The target was the F-box/LRR-repeat protein 15/At3g58940/PEG3-like LRR domain-containing protein from Flavobacteriaceae.

Target sequence: MKFNKKEKRFWKTKFSFGLNNIPEEIEHLTFRDEYLTNEELCFITSRIKRIERLDLDSTSLDDDGIPCLLEMDYIGELRLVNLEITDKSIASLLKLPSLKLLHLGSTKVSCDGVLKLAGLPNLKELFASPEKIEKEKLDEFLKRSPDCELTINSKPYSKIDYGF

Starting minibinder: RRIVIEVVFDRDRDTGDRYKYVRYDDGRYVQYRFDERTEEWVEVGVYPPNFRFDRDRSRLVPVR

Predicted complex (target, then binder):
Amino acid sequence: MKFNKKEKRFWKTKFSFGLNNIPEEIEHLTFRDEYLTNEELCFITSRIKRIERLDLDSTSLDDDGIPCLLEMDYIGELRLVNLEITDKSIASLLKLPSLKLLHLGSTKVSCDGVLKLAGLPNLKELFASPEKIEKEKLDEFLKRSPDCELTINSKPYSKIDYGF
Amino acid sequence: RRIVIEVVFDRDRDTGDRYKYVRYDDGRYVQYRFDERTEEWVEVGVYPPNFRFDRDRSRLVPVR
Repeated sequence: MKFNKKEKRFWKTKFSFGLNNIPEEIEHLTFRDEYLTNEELCFITSRIKRIERLDLDSTSLDDDGIPCLLEMDYIGELRLVNLEITDKSIASLLKLPSLKLLHLGSTKVSCDGVLKLAGLPNLKELFASPEKIEKEKLDEFLKRSPDCELTINSKPYSKIDYGF
Repeated sequence: RRIVIEVVFDRDRDTGDRYKYVRYDDGRYVQYRFDERTEEWVEVGVYPPNFRFDRDRSRLVPVR
């Protein structure tokens, strides 16, 4: 494993694992109100390959950081709440087939993006906060992903509950 | 040798202090604070195995 100067500083100041002791897997990794840049995320994903619950809520990440996640072998649950994430990230997220839970609350992902995420084969819970509610697209998501619980703007979404 | 199970990074919104909570395979969390002067994580607490990190409260809470 090769570490550049910037990466060595990141591991020293953030994790203190020692460069030979970075784990390949962690059950839960959480950043709460902590700054984490796109580049720092890439340092993490280049070394830690399996995470059951990865919480990146309210970090400094945006669409440019999401492709870093493709270096991972497994992510079970992924939280991206309150980030500058748009529909541009959907193509990358679709390449994470292990996702069981994806939380995109307080992002700029639209109902179009939500519908595309029906392509995730193992997704059981999806949370999103699209600015414009497009019931046809959300209903189509439920048709394509009947085993996935959909929460829109912090409320469970179902065809029965939103029959307007 | 302990196996790392969970790592939580958390910043105290009132003080700006940076905390790290590491849970090991024995179920205990070790709490660290980042010393900005030395750039080292200093152990400041240990929690028994019946604690879990509460995301909404930004603190460790007992569970049953």

Every structure and outcome here was computed rather than measured, with each effect judged by comparing predicted interfaces.

Carrying W41D and R55D, the first candidate was predicted to be a weaker binder than the starting design. The binder's Trp41 had hydrogen-bonded to the backbone of target Thr13 and Lys14, and its Arg55 had formed salt bridges with target Asp55 and Asp57. The new complex could not be modelled reliably, but an aspartate facing those two acids would plausibly turn attraction into repulsion.

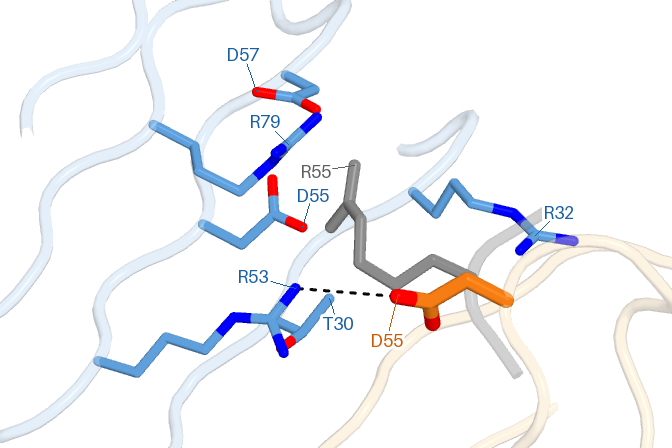
R55D near target Thr30, Arg32, Asp55, Asp57 and Arg79, with the old side chain gray, the new one orange and the target's residues blue. In every panel, a dashed line is a polar contact in that particular model; the discussion ignores those that don't recur across predictions.

In simulations of the complex, the F9E and S58Q candidate bound far less favorably than the starting design. Phe9, on the binder's first strand, had nestled against target Lys14, Phe15, Leu29, Phe31 and Glu34, while binder Ser58 hydrogen-bonded to target Arg32. No dependable pose emerged. Putting a charge into that largely hydrophobic patch was probably costly, though Gln58 may have contributed.

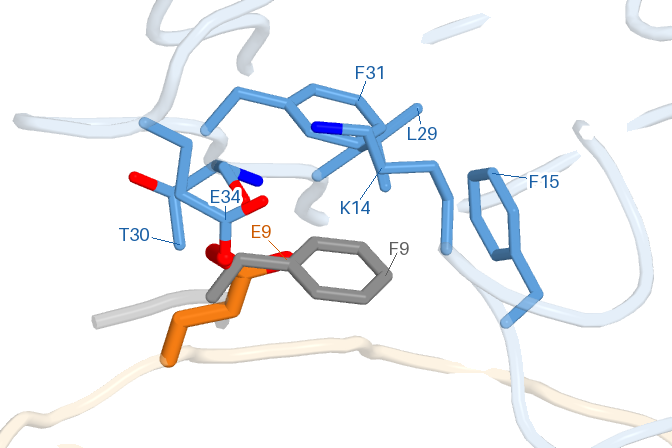
F9E among target Lys14, Phe15, Leu29, Thr30, Phe31 and Glu34.

Swapped into the starting design, D10E and R13F impaired predicted binding. The binder's Asp10 had rested against target Arg32, which the longer glutamate only grazed. In the following loop, Phe13 still lay against target Asp33 but could not make the arginine's salt bridge to it, a plausible cost. Binder Arg11 also lost its backbone hydrogen bond to target Arg32.

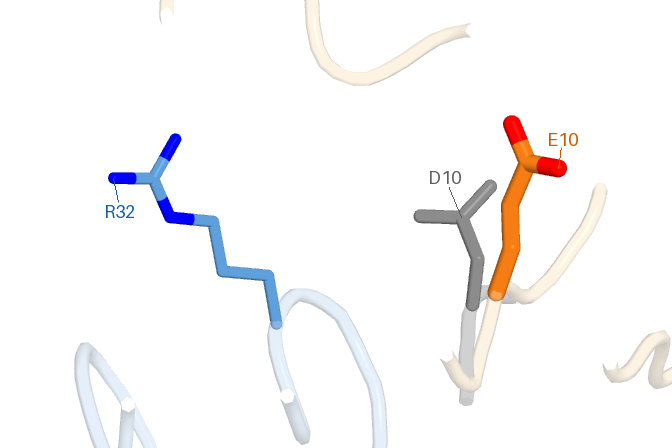
D10E beside target Arg32.

With F9L and R13Q in place, the binder was expected to bind worse than the starting design. Leucine kept position 9 hydrophobic but lacked the broad ring that had covered target Phe15 and Phe31, and glutamine removed the charge that had paired with target Asp33. Either could have mattered, and the pose was too uncertain to show what replaced those contacts.

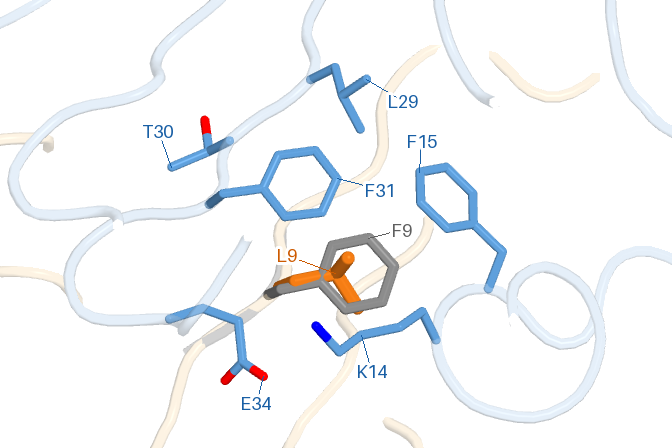
F9L among target Lys14, Phe15, Leu29, Thr30, Phe31 and Glu34.

R11H and R13Q, placed together in the starting design, shifted predicted binding unfavorably. The binder's Arg11 and Arg13 had formed salt bridges with target Glu34 and Asp33, respectively. This candidate had no trustworthy pose, but histidine is shorter than arginine and mostly neutral, and glutamine is uncharged, so the acidic loop was probably left with too little positive charge opposite it.

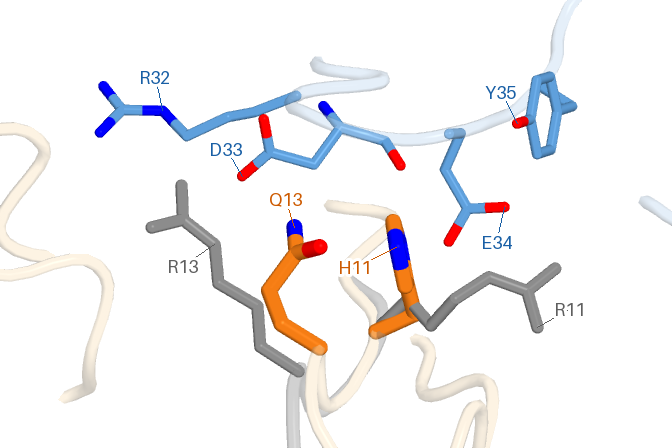
R11H and R13Q near target Arg32, Asp33, Glu34 and Tyr35.

Carrying E6L and V7L, the next candidate was a weaker predicted binder than the starting design. Binder Glu6 had leaned on target His28, while Val7 touched target Ile26 and Leu29 and made backbone hydrogen bonds with His28 and Thr30, joining the two proteins strand to strand. The new arrangement was uncertain. Leucine lacks valine's strand-favoring β-branch and glutamate's polarity, so either swap could have unsettled the pairing.

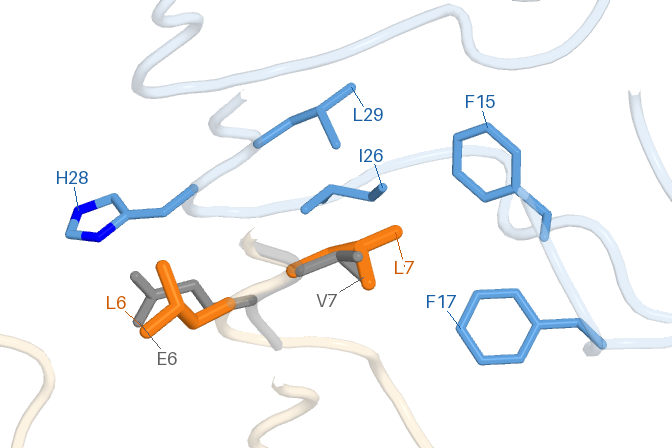
V7L and E6L near target Phe15, Phe17, Ile26, His28 and Leu29.

In the modelled complex, the D10E and R18Q candidate bound less favorably than the starting design. Arg18, on the binder's second strand, had made a salt bridge with target Glu34 despite lying near target Lys14; glutamine scarcely reached either. Binder Glu10 again only brushed target Arg32, and Arg11 again lost its backbone bond there. New packing of binder Trp41 on target Thr13 and Ser16 apparently did not compensate.

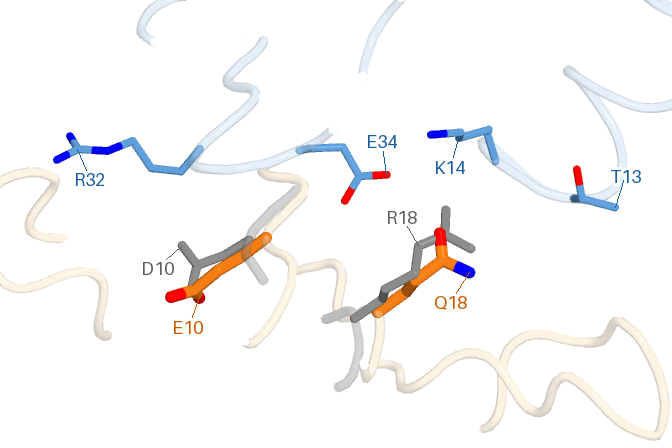
R18Q and D10E near target Thr13, Lys14, Arg32 and Glu34.

Introduced into the starting design, E6L and R18D greatly impaired predicted binding. Leucine again replaced the glutamate beside target His28, and the binder's position 18 now carried the same charge as its former partner, target Glu34. Repulsion could explain why this candidate fared worse than the one with glutamine there, but the accompanying swaps differed and the pose was unreliable.

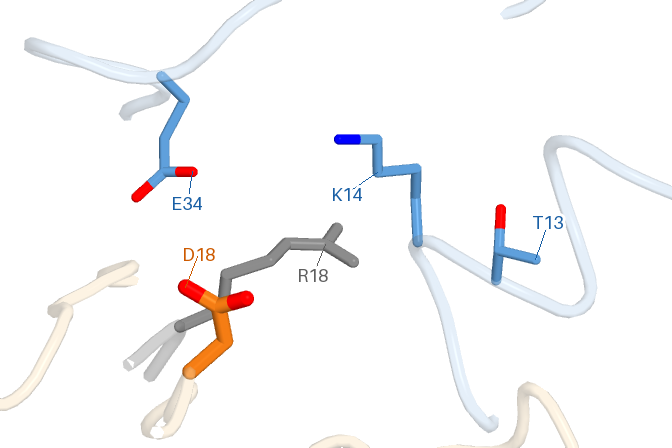
R18D near target Thr13, Lys14 and Glu34.

With V4L and E6N in place, the binder was expected to bind far worse than the starting design. Val4, just ahead of the binder's first strand, had touched target Phe17, and Glu6 had lain against target His28. Asparagine is a poor strand former and leucine branches differently from valine, so this end of the pairing may have frayed. Without a credible pose, the size of the loss remained unexplained.

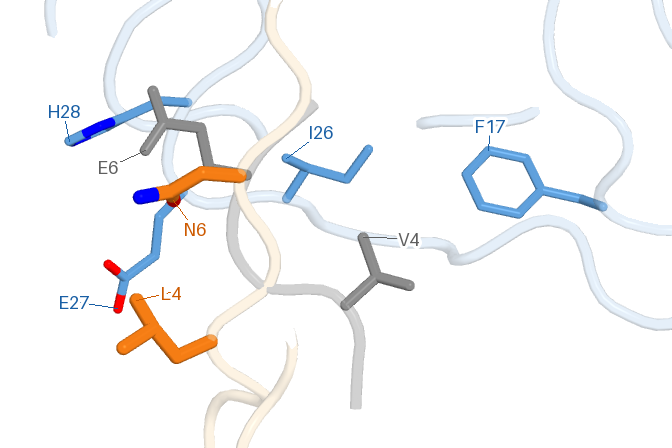
V4L and E6N, laid onto the earlier design's pose, near target Phe17, Ile26, Glu27 and His28.

F9S and E39R moved predicted binding in an unfavorable direction relative to the starting design. Binder Glu39 had only skimmed target Arg9 and Thr13, whereas Phe9 had been well surrounded. The complex could not be placed with confidence. A small, polar serine would leave the patch around target Phe15 and Phe31 uncovered, and the new arginine may have been repelled by target Arg9.

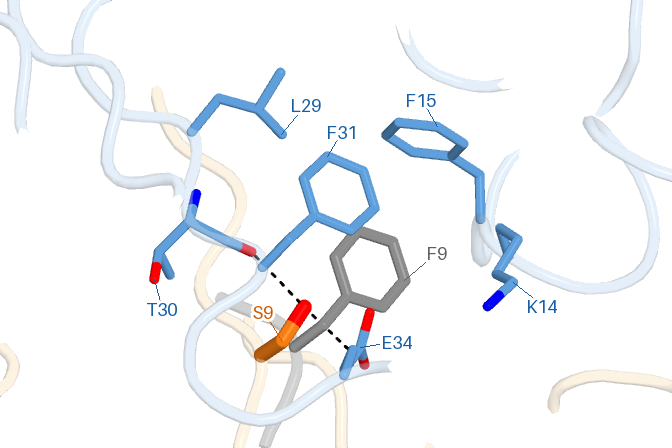
F9S among target Lys14, Phe15, Leu29, Thr30, Phe31 and Glu34.

Carrying I5V and K20R, the binder was predicted to be stronger than the starting design, and this candidate became the best design so far. Binder Val5 kept isoleucine's backbone bonds to target Glu27 and His28 and its packing on Glu27. On the second strand, Lys20 had hydrogen-bonded to the backbone of target Phe15; arginine, with its broader charged tip, bonded to the backbone of Lys14 and formed a salt bridge with Glu34.

Nearby, binder Glu6 gained a hydrogen bond to target His28, and Val7 reached target Phe15. Binder Arg18 traded its Glu34 salt bridge for a bond to the backbone of target Thr13, easing away from Lys14, while Arg11 lost its backbone bond to target Arg32. The changed contacts pointed toward Arg20, although neither swap was tested alone.

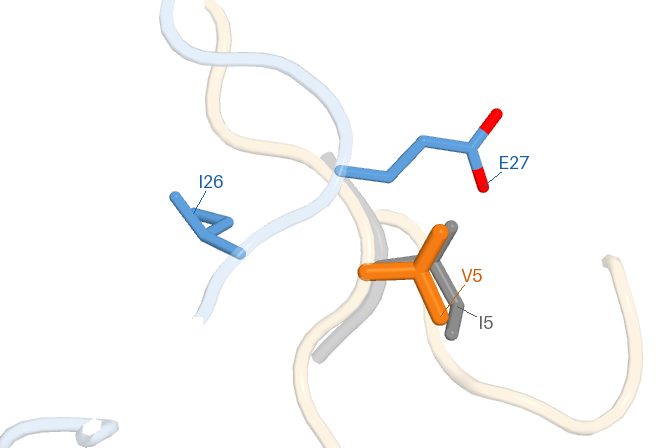
I5V beside target Ile26 and Glu27.

In simulations, the F9Y and R55I candidate bound far less favorably than the best design so far. Tyrosine kept the ring at binder position 9 but added a hydroxyl that may have fitted poorly near target Phe15 and Phe31. Isoleucine could not replace the binder's salt bridges to target Asp55 and Asp57. No reliable pose was available to separate the two effects.

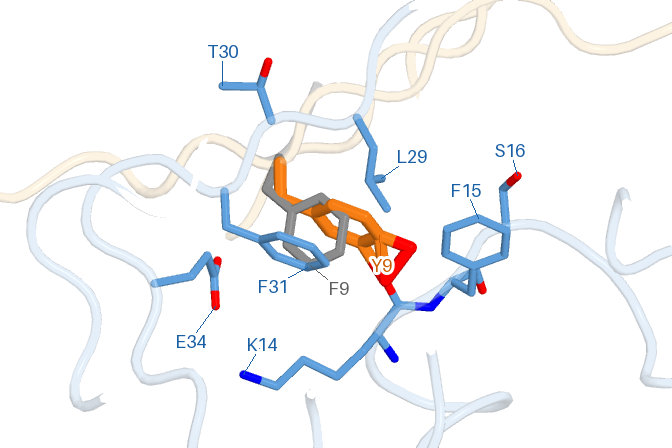
F9Y among target Lys14, Phe15, Ser16, Leu29, Thr30, Phe31 and Glu34.

Swapped into the best design so far, V7I and D10S boosted predicted binding, and both were carried forward. Binder Ile7 kept valine's backbone bonds and its contacts with target Phe15, Ile26 and Leu29, and also reached Phe17. Unlike the leucine tried earlier, it added bulk while keeping the β-branch, which may have suited the strand. Ser10 gave up a salt bridge with target Arg32 but removed a negative charge near target Asp33.

Binder Arg11 regained its backbone bond to Arg32 and its packing on Asp33. The gain came even though binder Glu6, Arg18 and Arg20 lost their recent links to target His28, Thr13 and Glu34, respectively.

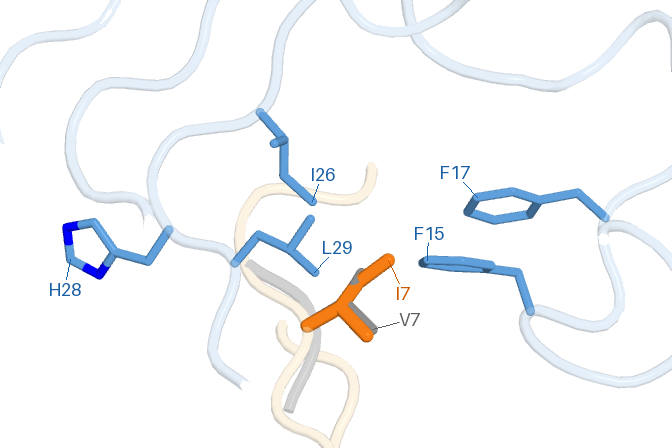
V7I among target Phe15, Phe17, Ile26, His28 and Leu29.

With V8P and R55I in place, the candidate was expected to bind far worse than the best design so far. Binder Val8 had rested on target Thr30 in the middle of the paired strand, where proline, with its rigid ring and missing backbone NH, would probably distort the sheet. Isoleucine again removed the charge facing target Asp55 and Asp57. Both explanations were inferences, since the pose was uncertain.

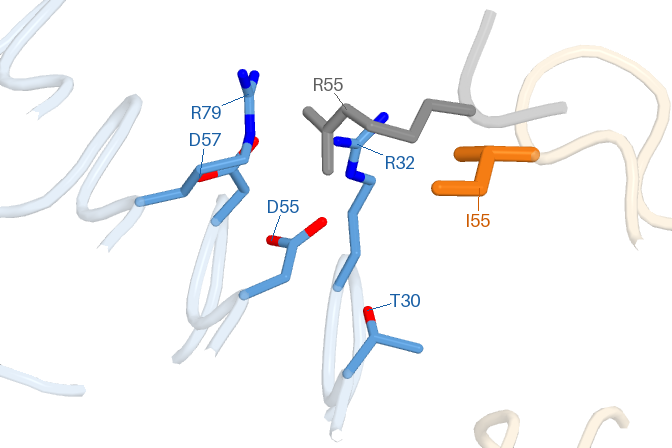
R55I near target Thr30, Arg32, Asp55, Asp57 and Arg79.

V5D and V8Y, when placed in the best design so far, shifted predicted binding sharply for the worse. Binder Asp5 kept the backbone bonds but no longer packed on target Glu27, whose charge it shared. Tyr8 stayed on target Thr30 and added packing and a hydrogen bond with His28. Farther along, binder Arg11 lost its hold on target Arg32 and Asp33, and Arg18 lost a salt bridge with Glu34. New contacts at target Thr13, Ser16 and Pro23 apparently counted for less than keeping the strand seated.

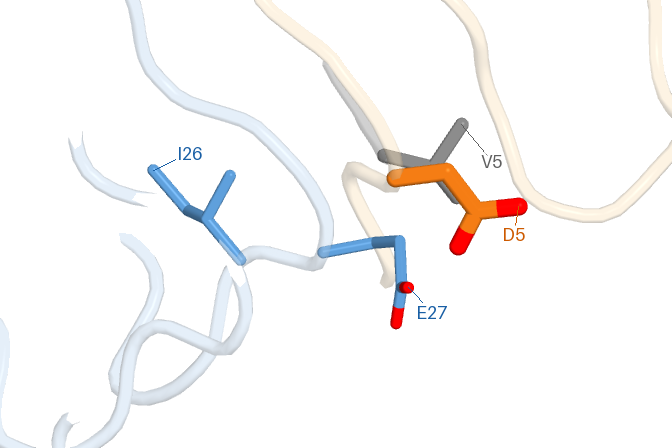
V5D beside target Ile26 and Glu27.

Carrying V4I and F34L, the candidate was a stronger predicted binder than the best design so far and took its place. Binder Val4 had by then made only glancing contact with the target, whereas the larger isoleucine settled against target Phe17 and Ile26. Binder position 34 had no steady contact before or after, so the added hydrophobic packing was the likelier cause. Binder Arg11 lost its salt bridge with target Glu34 without cancelling the gain.

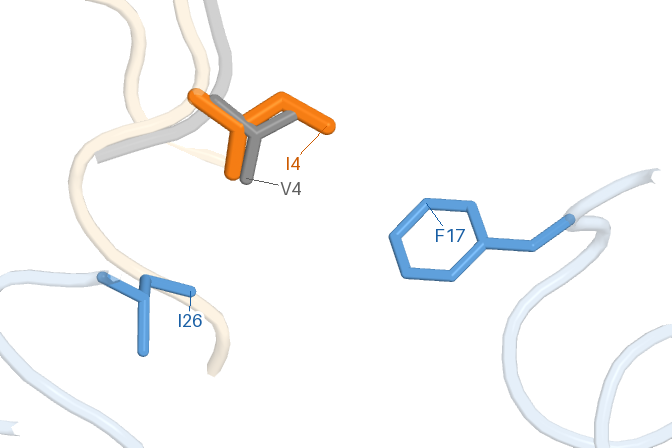
V4I beside target Phe17 and Ile26.

In the modelled complex, the R28E and D56N candidate bound about as favorably as the best design so far, and was not kept. Binder position 28 made no lasting contact with either charge, and position 56 only brushed target Arg32 as aspartate or asparagine. Such peripheral sites plausibly mattered little, although binder Ile4 did slip off target Ile26.

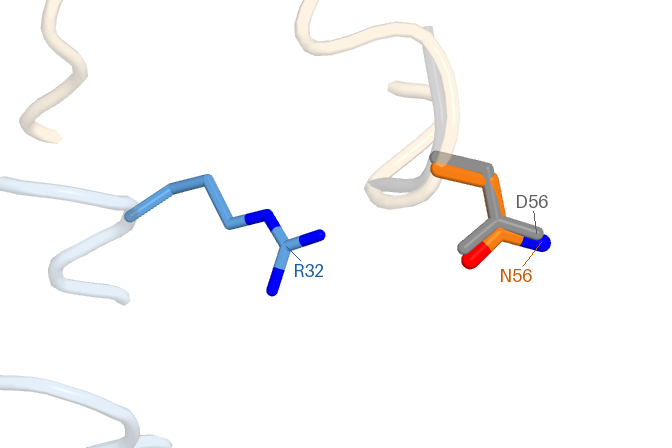
D56N beside target Arg32.

Introduced into the best design so far, R11S and R18Q severely impaired predicted binding. Binder Ser11 hydrogen-bonded to target Glu34 but lost arginine's contacts with Arg32 and Asp33, while Gln18 gave up the Glu34 salt bridge and made no steady contact. Binder Phe9 also lost its backbone bond to Arg32, and Arg13 its salt bridge with Asp33. Removing both arginines seemed to loosen this whole end of the interface, despite new packing of binder Arg55 on Arg32.

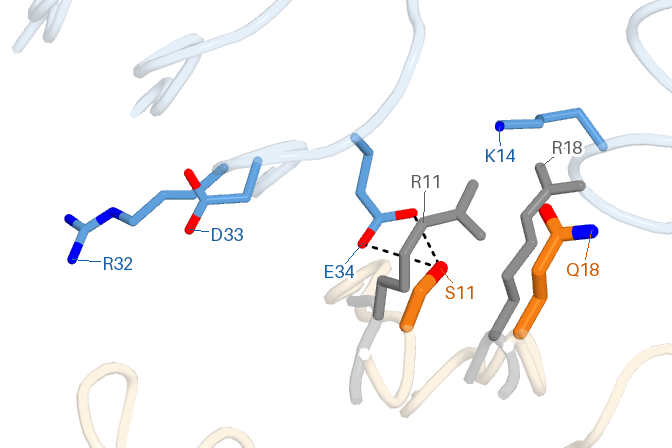
R11S and R18Q near target Lys14, Arg32, Asp33 and Glu34.

The best design overall carried V4I, I5V, V7I, D10S, K20R and F34L. It had a confidently modelled interface and was predicted to bind far better than the starting design.

Final sequence: RRIIVEIVFSRDRDTGDRYRYVRYDDGRYVQYRLDERTEEWVEVGVYPPNFRFDRDRSRLVPVR

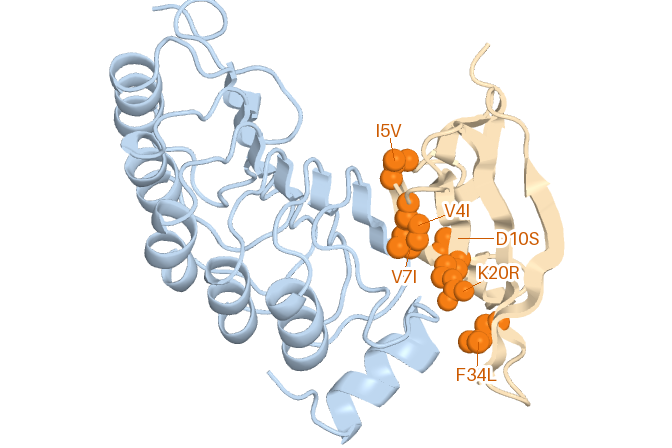
The whole final complex, with the target pale blue, the binder pale orange and the side chains that differ from the start as orange spheres.

Because the swaps came in pairs, the lessons for individual positions remained inferences. The predictions favored a binder whose residues 5 to 11 paired backbone to backbone with target Glu27 through Arg32. They favored β-branched hydrophobic side chains along this edge: isoleucine at 4 and 7 against the patch formed by target Phe15, Phe17, Ile26 and Leu29, and valine at 5 and 8. Phenylalanine at 9 covered target Phe15 and Phe31, and every candidate that replaced it fared worse, as did those that replaced binder Glu6 beside target His28.

Around that strand, the predictions favored positive charge: binder arginines at 11, 13 and 18 facing target Asp33 and Glu34, and at 55 facing target Asp55 and Asp57. Binder Arg20 and Trp41 supplied hydrogen bonds to the target backbone from Thr13 to Phe15, and a small, neutral serine was accommodated at binder position 10. The things to avoid, by these predictions, were acids opposite the target's acids, removal of those arginines, and proline or other poor strand formers along the paired edge.